# Tuning a nanobody against a Spirosoma transcriptional regulator

The target was a transcriptional regulator from Spirosoma, possibly just one domain of it: MSYDPHDRFRAAVRQLCRLPDTASALDITQAFVEVRTEMHCLLDSVEDDDVVPYIPAGRLVEEICKTELVAYLEGDDSALWRLRNKVKQAAKLLP

The starting binder was a nanobody (VHH): QVKLEESGGGLVQAGRSLRLSCAASEHTFGYWAMGWFRQAPGKERESVAVIKIRSGGISYADSVKGRFTISRDNAKKTLYLQMNSLKPEDTAVYYCAAIRLGFEWYESWGQGTQVTVSS

The site on the target ran from helical residues Arg36, His40, Leu43 and Asp44, through an acidic loop spanning Val46 to Asp50, to helical residues Val51, Val52, Ile55, Gly58, Arg59 and Glu62. Numbering is sequential along each chain, not by an antibody scheme. All structures and binding effects here are model predictions, and experiments might show otherwise.

## 1. Ser59 to Leu

The binder's Ser59, in CDR2, sat against the target's Asp49, Val51 and Val52 and hydrogen-bonded to their backbone. Leucine was predicted to diminish binding sharply, leaving no reliable pose. It is bulkier and lacks a hydroxyl, so it probably could neither fit nor keep those bonds.

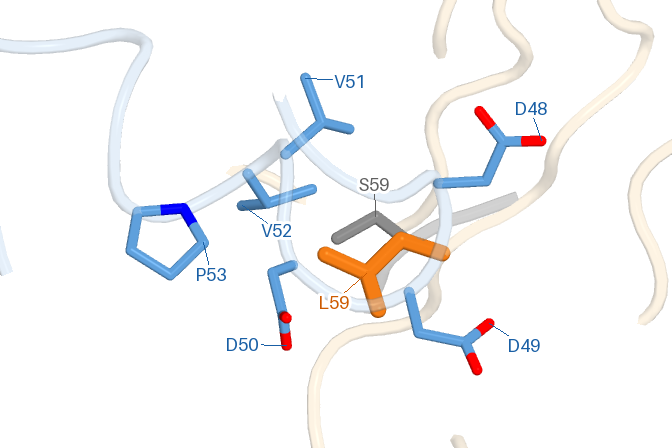
Ser59 to Leu near target residues Asp48 to Pro53, with the old side chain gray, the new one orange and the target's residues blue. Dashes in these pictures mark polar contacts in a single prediction; some don't hold up in repeat predictions, and the text doesn't count them.

## 2. Ile58 to Val

The binder's Ile58, also in CDR2, only grazed the target's Asp48 and Asp49. With valine, computed binding went up, making this the best design so far. The shorter side chain grazed the same residues, while the binder's Ser47 lost its packing on target Val52. These contacts don't explain the gain.

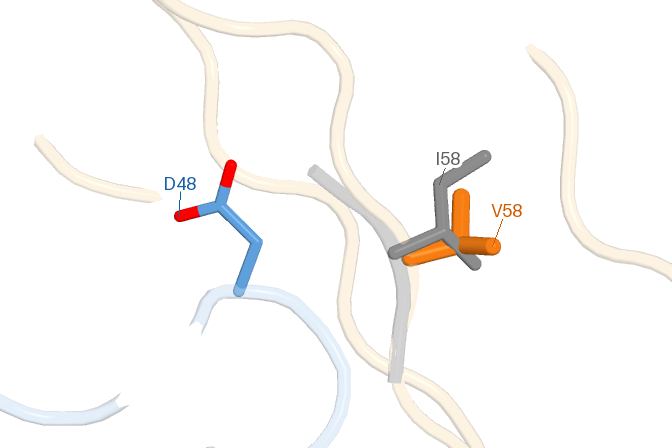
Ile58 to Val beside target Asp48.

## 3. Glu107 to Lys

Glu107, in the binder's CDR3, formed a salt bridge with the target's Arg59. Reversing its charge brought a predicted loss, and the mutation was dropped. The complex could not be placed with confidence, plausibly because an attraction had become a repulsion.

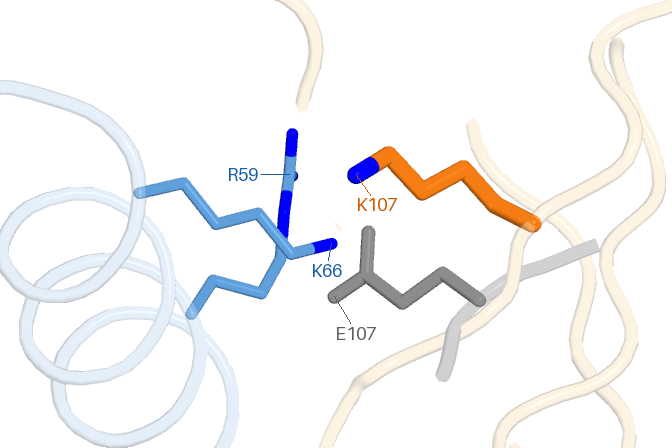
Glu107 to Lys with target Arg59 and Lys66.

## 4. Lys52 to Arg and Phe103 to Gly

The binder's Lys52, in CDR2, packed against target Asp48 and Val51 and formed a salt bridge with Asp48. Its Phe103, in CDR3, made a backbone hydrogen bond to target Arg36. Together the mutations were predicted to boost binding, and both were carried forward.

Arginine kept lysine's contacts, and glycine kept the backbone bond, which needs no side chain. This design alone could not show which mutation mattered.

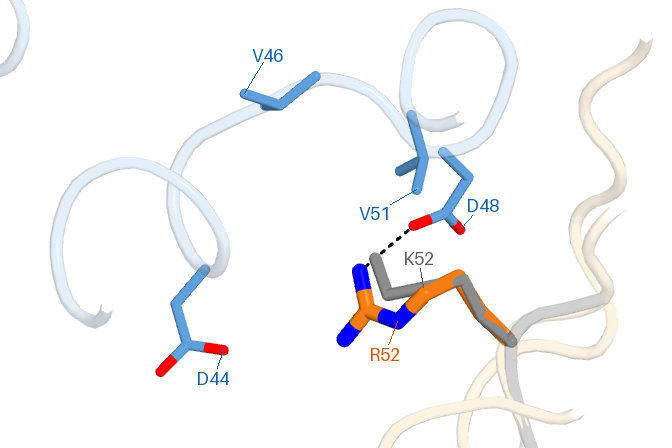
Lys52 to Arg among target Asp44, Val46, Asp48 and Val51.

## 5. Glu107 to Tyr

The binder's Glu107 lay against target Arg59 and paired with its charge. Tyrosine was expected to hurt badly, and no dependable pose emerged. An aromatic ring can stack on arginine, but here that apparently could not replace the salt bridge.

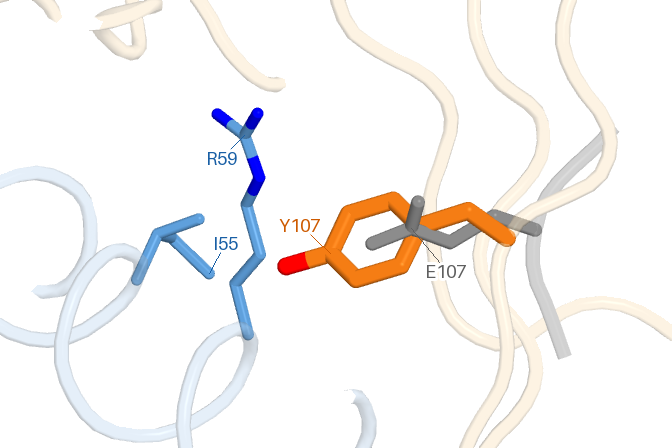
Glu107 to Tyr with target Ile55 and Arg59.

## 6. Ser55 to Gly

Ser55, in the binder's CDR2, hydrogen-bonded to the target's Asp48. Computed binding went down with glycine, so serine stayed. Glycine made no lasting contact with the target, suggesting that the hydroxyl helped hold the acidic loop.

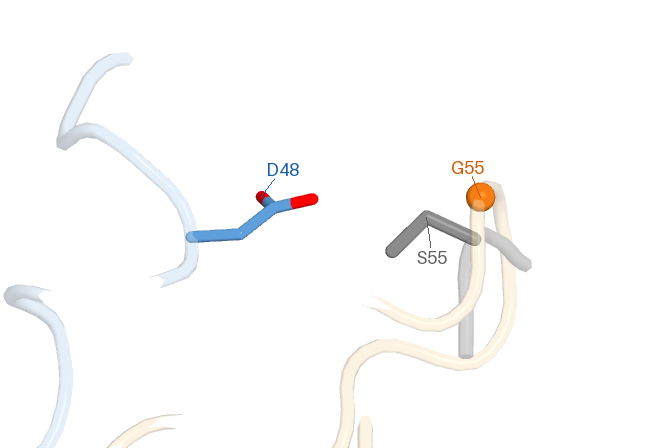
Ser55 to Gly next to target Asp48.

## 7. Gly57 to Ser

The binder's Gly57, in CDR2, just brushed target Asp48. Serine was predicted to destabilize the complex severely, and its pose was uncertain. So light a contact explains little, though the CDR2 turn may need a backbone shape that glycine adopts most easily.

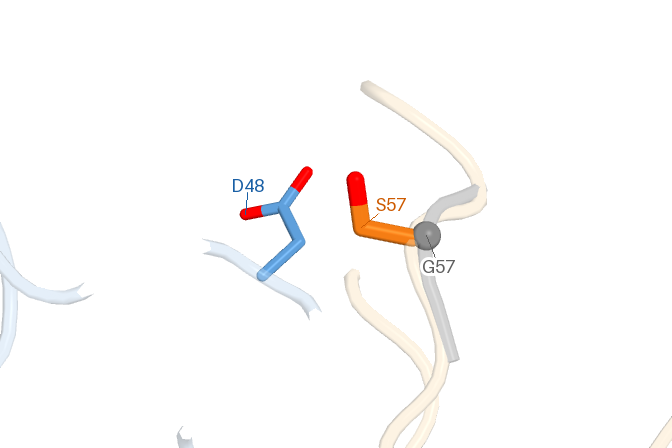
Gly57 to Ser near target Asp48, overlaid on the earlier design's pose.

## 8. Ser59 to Thr and Gly103 to Gln

The binder's Ser59 bonded to the backbone of target Asp49, Val51 and Val52, while its Gly103 made the backbone bond to target Arg36. Changing both gave a large predicted loss with no trustworthy pose, and neither mutation was kept. Threonine retains a hydroxyl, but its extra methyl may have crowded a tight spot. A contribution from glutamine could not be excluded.

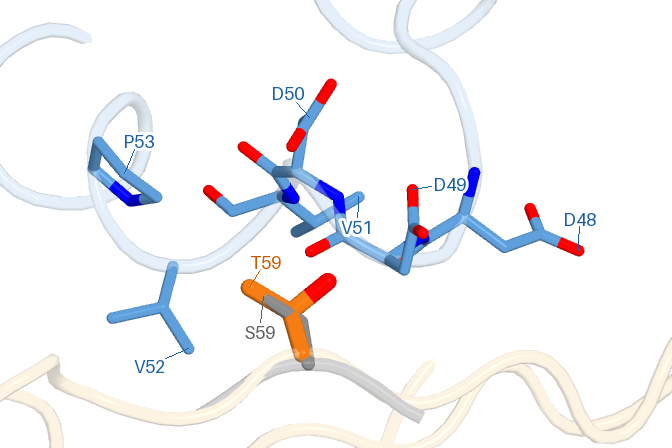
Ser59 to Thr near target Asp48 to Pro53, overlaid on the earlier design's pose.

## 9. Trp32 to Ile

Trp32, in the binder's CDR1, covered the target's Leu43, Val51 and Ile55 and hydrogen-bonded to Asp44. With isoleucine, computed binding fell steeply and no clear pose remained. Being hydrophobic was apparently not enough, as the smaller side chain probably could not span the patch beneath tryptophan's broad ring.

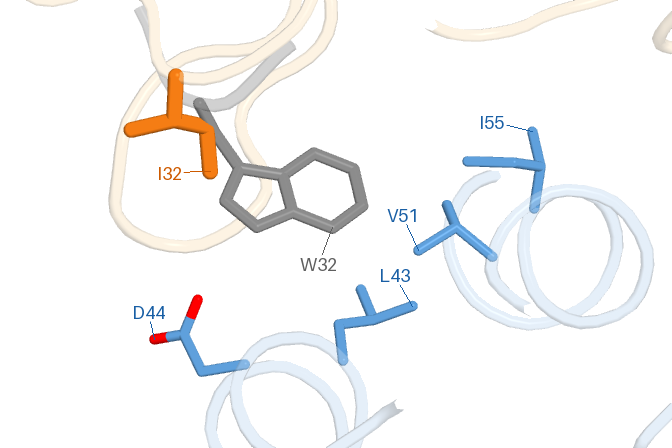
Trp32 to Ile with target Leu43, Asp44, Val51 and Ile55, overlaid on the earlier design's pose.

## 10. Ala33 to Ile

The binder's Ala33, in CDR1, had no consistent contact with the target. Isoleucine was predicted to stabilize the complex and became part of the best design so far. It reached target Ile55, probably filling hydrophobic space that alanine had left open.

Nearby contacts shifted too. The binder's Ser47 returned to target Val52, and its Arg52 left target Val51 while gaining a hydrogen bond to the backbone of Val46. Binder Trp32 gave up its contacts with target Asp44 and Ile55.

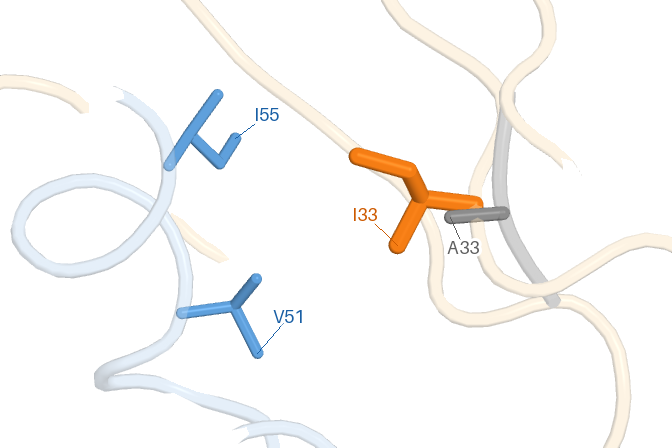
Ala33 to Ile beside target Val51 and Ile55.

## 11. Arg52 to Tyr

The binder's Arg52 now hydrogen-bonded to the backbone of target Leu43 and Val46, and lay against Asp48 in a salt bridge. Tyrosine caused a heavy predicted loss, with no convincing pose. A rigid, neutral ring was likely a poor substitute for a flexible positive side chain beside this acidic loop.

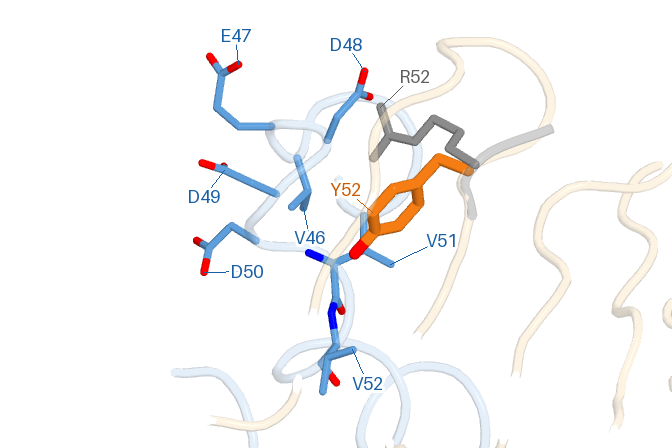
Arg52 to Tyr near target Val46 to Val52, overlaid on the earlier design's pose.

## 12. Arg52 to Lys

This mutation restored the binder's original lysine, where arginine had been engaging target Leu43, Val46 and Asp48. It was predicted to diminish binding, so arginine stayed.

Lysine kept the Asp48 salt bridge and the Val46 bond and packed on target Val51, while binder Trp105 picked up target His40. The bond to Leu43 was gone, however. Arginine's branched tip can donate hydrogen bonds over a wider span, which probably mattered beyond charge alone.

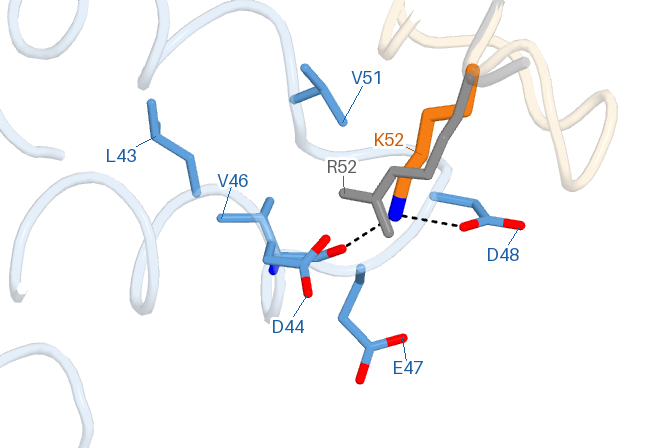
Arg52 to Lys with target Leu43, Asp44, Val46, Asp48 and Val51.

## 13. Ser59 to Asp

The binder's Ser59 still nestled against the backbone of target Asp49, Val51 and Val52. Aspartate was expected to hurt greatly, and it yielded no reliable pose. Like leucine and threonine it is larger than serine, and it also brought a negative charge to an already acidic loop. Both features may have worked against it.

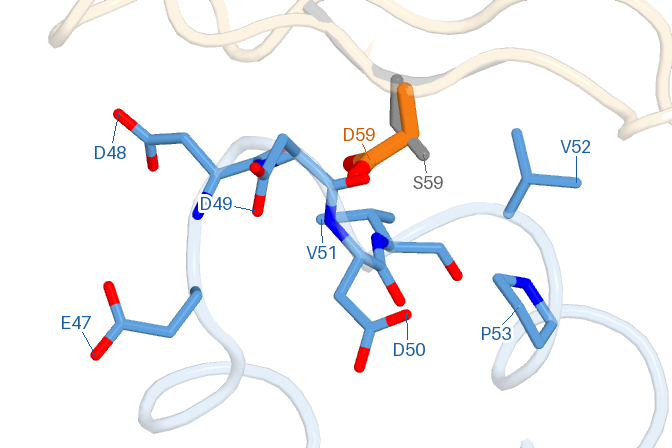
Ser59 to Asp near target Glu47 to Pro53, overlaid on the earlier design's pose.

## 14. Glu107 to Tyr with Ile33 in place

The binder's Glu107, still paired with target Arg59, was changed to tyrosine in the design that now carried Ile33. Computed binding again dropped sharply and the pose was unresolved. The added packing elsewhere did not seem to make the salt bridge dispensable.

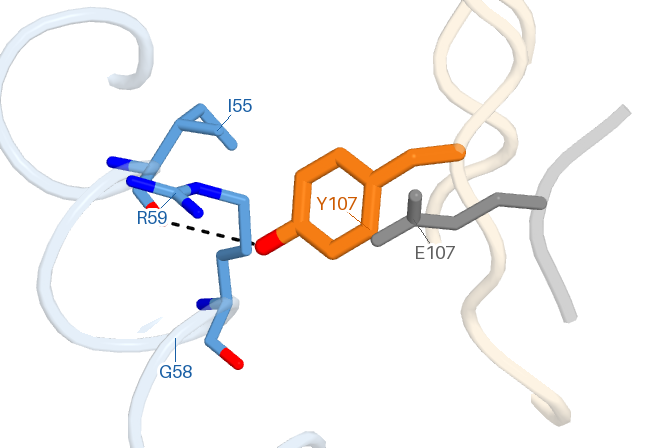
Glu107 to Tyr with target Ile55, Gly58 and Arg59.

## 15. Trp32 to Arg and Arg52 to Phe

The binder's Trp32 rested on target Leu43 and Val51, while its Arg52 held target Leu43, Val46 and Asp48. The double mutation was predicted to destabilize the complex strongly, with no credible pose. It put a charge on a hydrophobic patch and removed one from beside the acidic loop. Either could have been responsible.

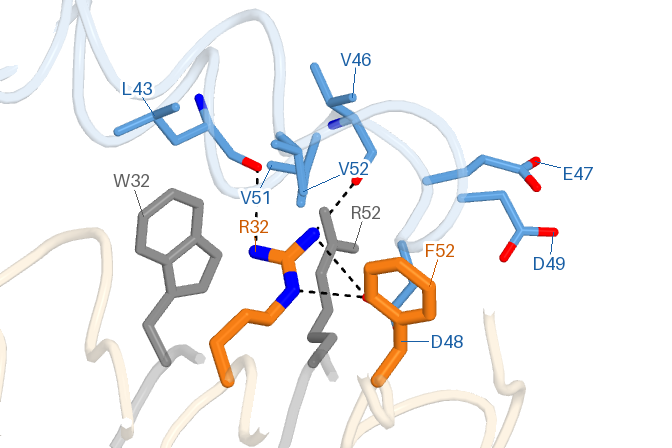
Trp32 to Arg and Arg52 to Phe near target Leu43, Val46, Asp48 and Val51.

## 16. Leu101 to Gly

Leu101, in the binder's CDR3, packed against the target's His40 and Leu43. Removing its side chain gave a predicted gain, and glycine was kept.

Glycine itself made no persistent target contact. Elsewhere, binder Ile99 began packing on target Arg59, and binder Arg52 stopped packing on target Asp48 but kept the salt bridge. CDR3 may have settled more comfortably without the leucine, though the contacts only hint at this.

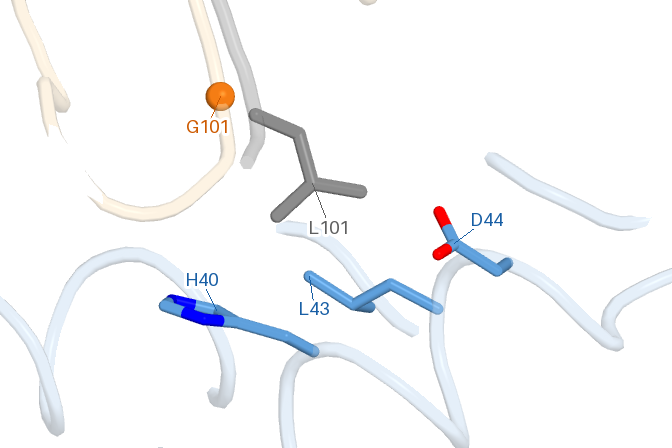
Leu101 to Gly near target His40, Leu43 and Asp44.

## 17. Gly103 to Tyr

The binder's Gly103 met target Arg36 through a backbone hydrogen bond. Tyrosine left computed binding essentially unchanged, so glycine remained. The same bond persisted, as it had with phenylalanine, suggesting that this contact depended little on the side chain.

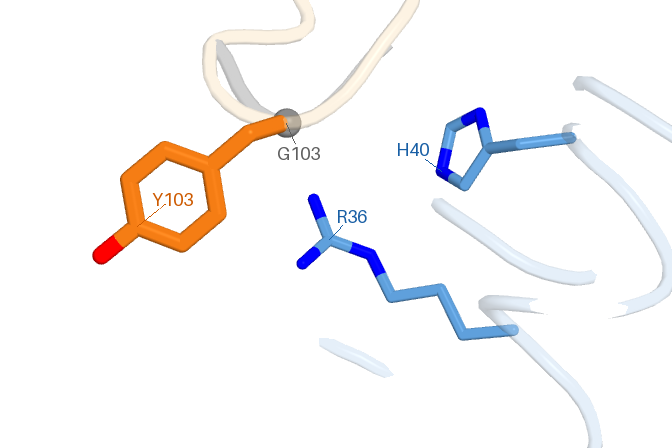
Gly103 to Tyr with target Arg36 and His40.

## What this target wants from a binder

The best overall was design 16, which combined Ala33 to Ile, Lys52 to Arg, Ile58 to Val, Leu101 to Gly and Phe103 to Gly. It had a confidently modelled interface and a large predicted gain over the start.

Its sequence was: QVKLEESGGGLVQAGRSLRLSCAASEHTFGYWIMGWFRQAPGKERESVAVIRIRSGGVSYADSVKGRFTISRDNAKKTLYLQMNSLKPEDTAVYYCAAIRGGGEWYESWGQGTQVTVSS

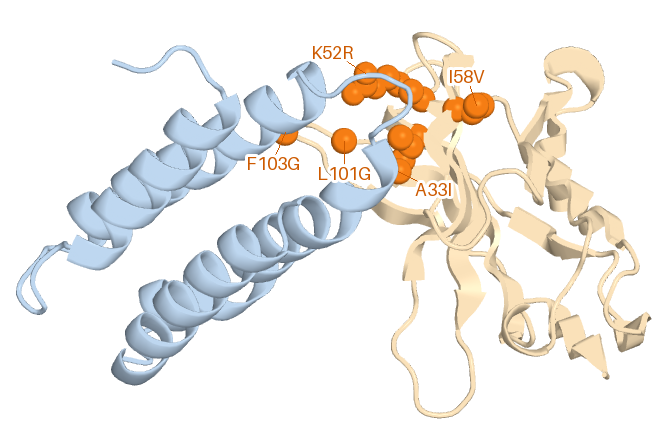
The final complex, with the target pale blue, the binder pale orange and side chains that differ from the start as orange spheres.

At the target's acidic loop, the predictions favored a precise polar fit from CDR2. Binder Arg52 paired with Asp48 and reached the neighbouring backbone, binder Ser55 also bonded to Asp48, and binder Ser59 tucked against the backbone of Asp49, Val51 and Val52. Binder position 57 was better as glycine than serine.

Over the target's hydrophobic patch, they favored a broad ring at binder Trp32, covering Leu43 and Val51, with binder Ile33 reaching Ile55. The binder's Phe37, Ser47, Val50 and Trp105 also packed on the target but were never varied.

Opposite target Arg59, they favored the negative charge of binder Glu107, supported by packing from binder Ile99 and Trp109. Glycine beat leucine at binder position 101, while position 103 accepted glycine or tyrosine.

On the binder, the predictions argued against enlarging Ser59, shrinking Trp32, stripping the hydroxyl from Ser55, or removing the charge from Arg52 or Glu107.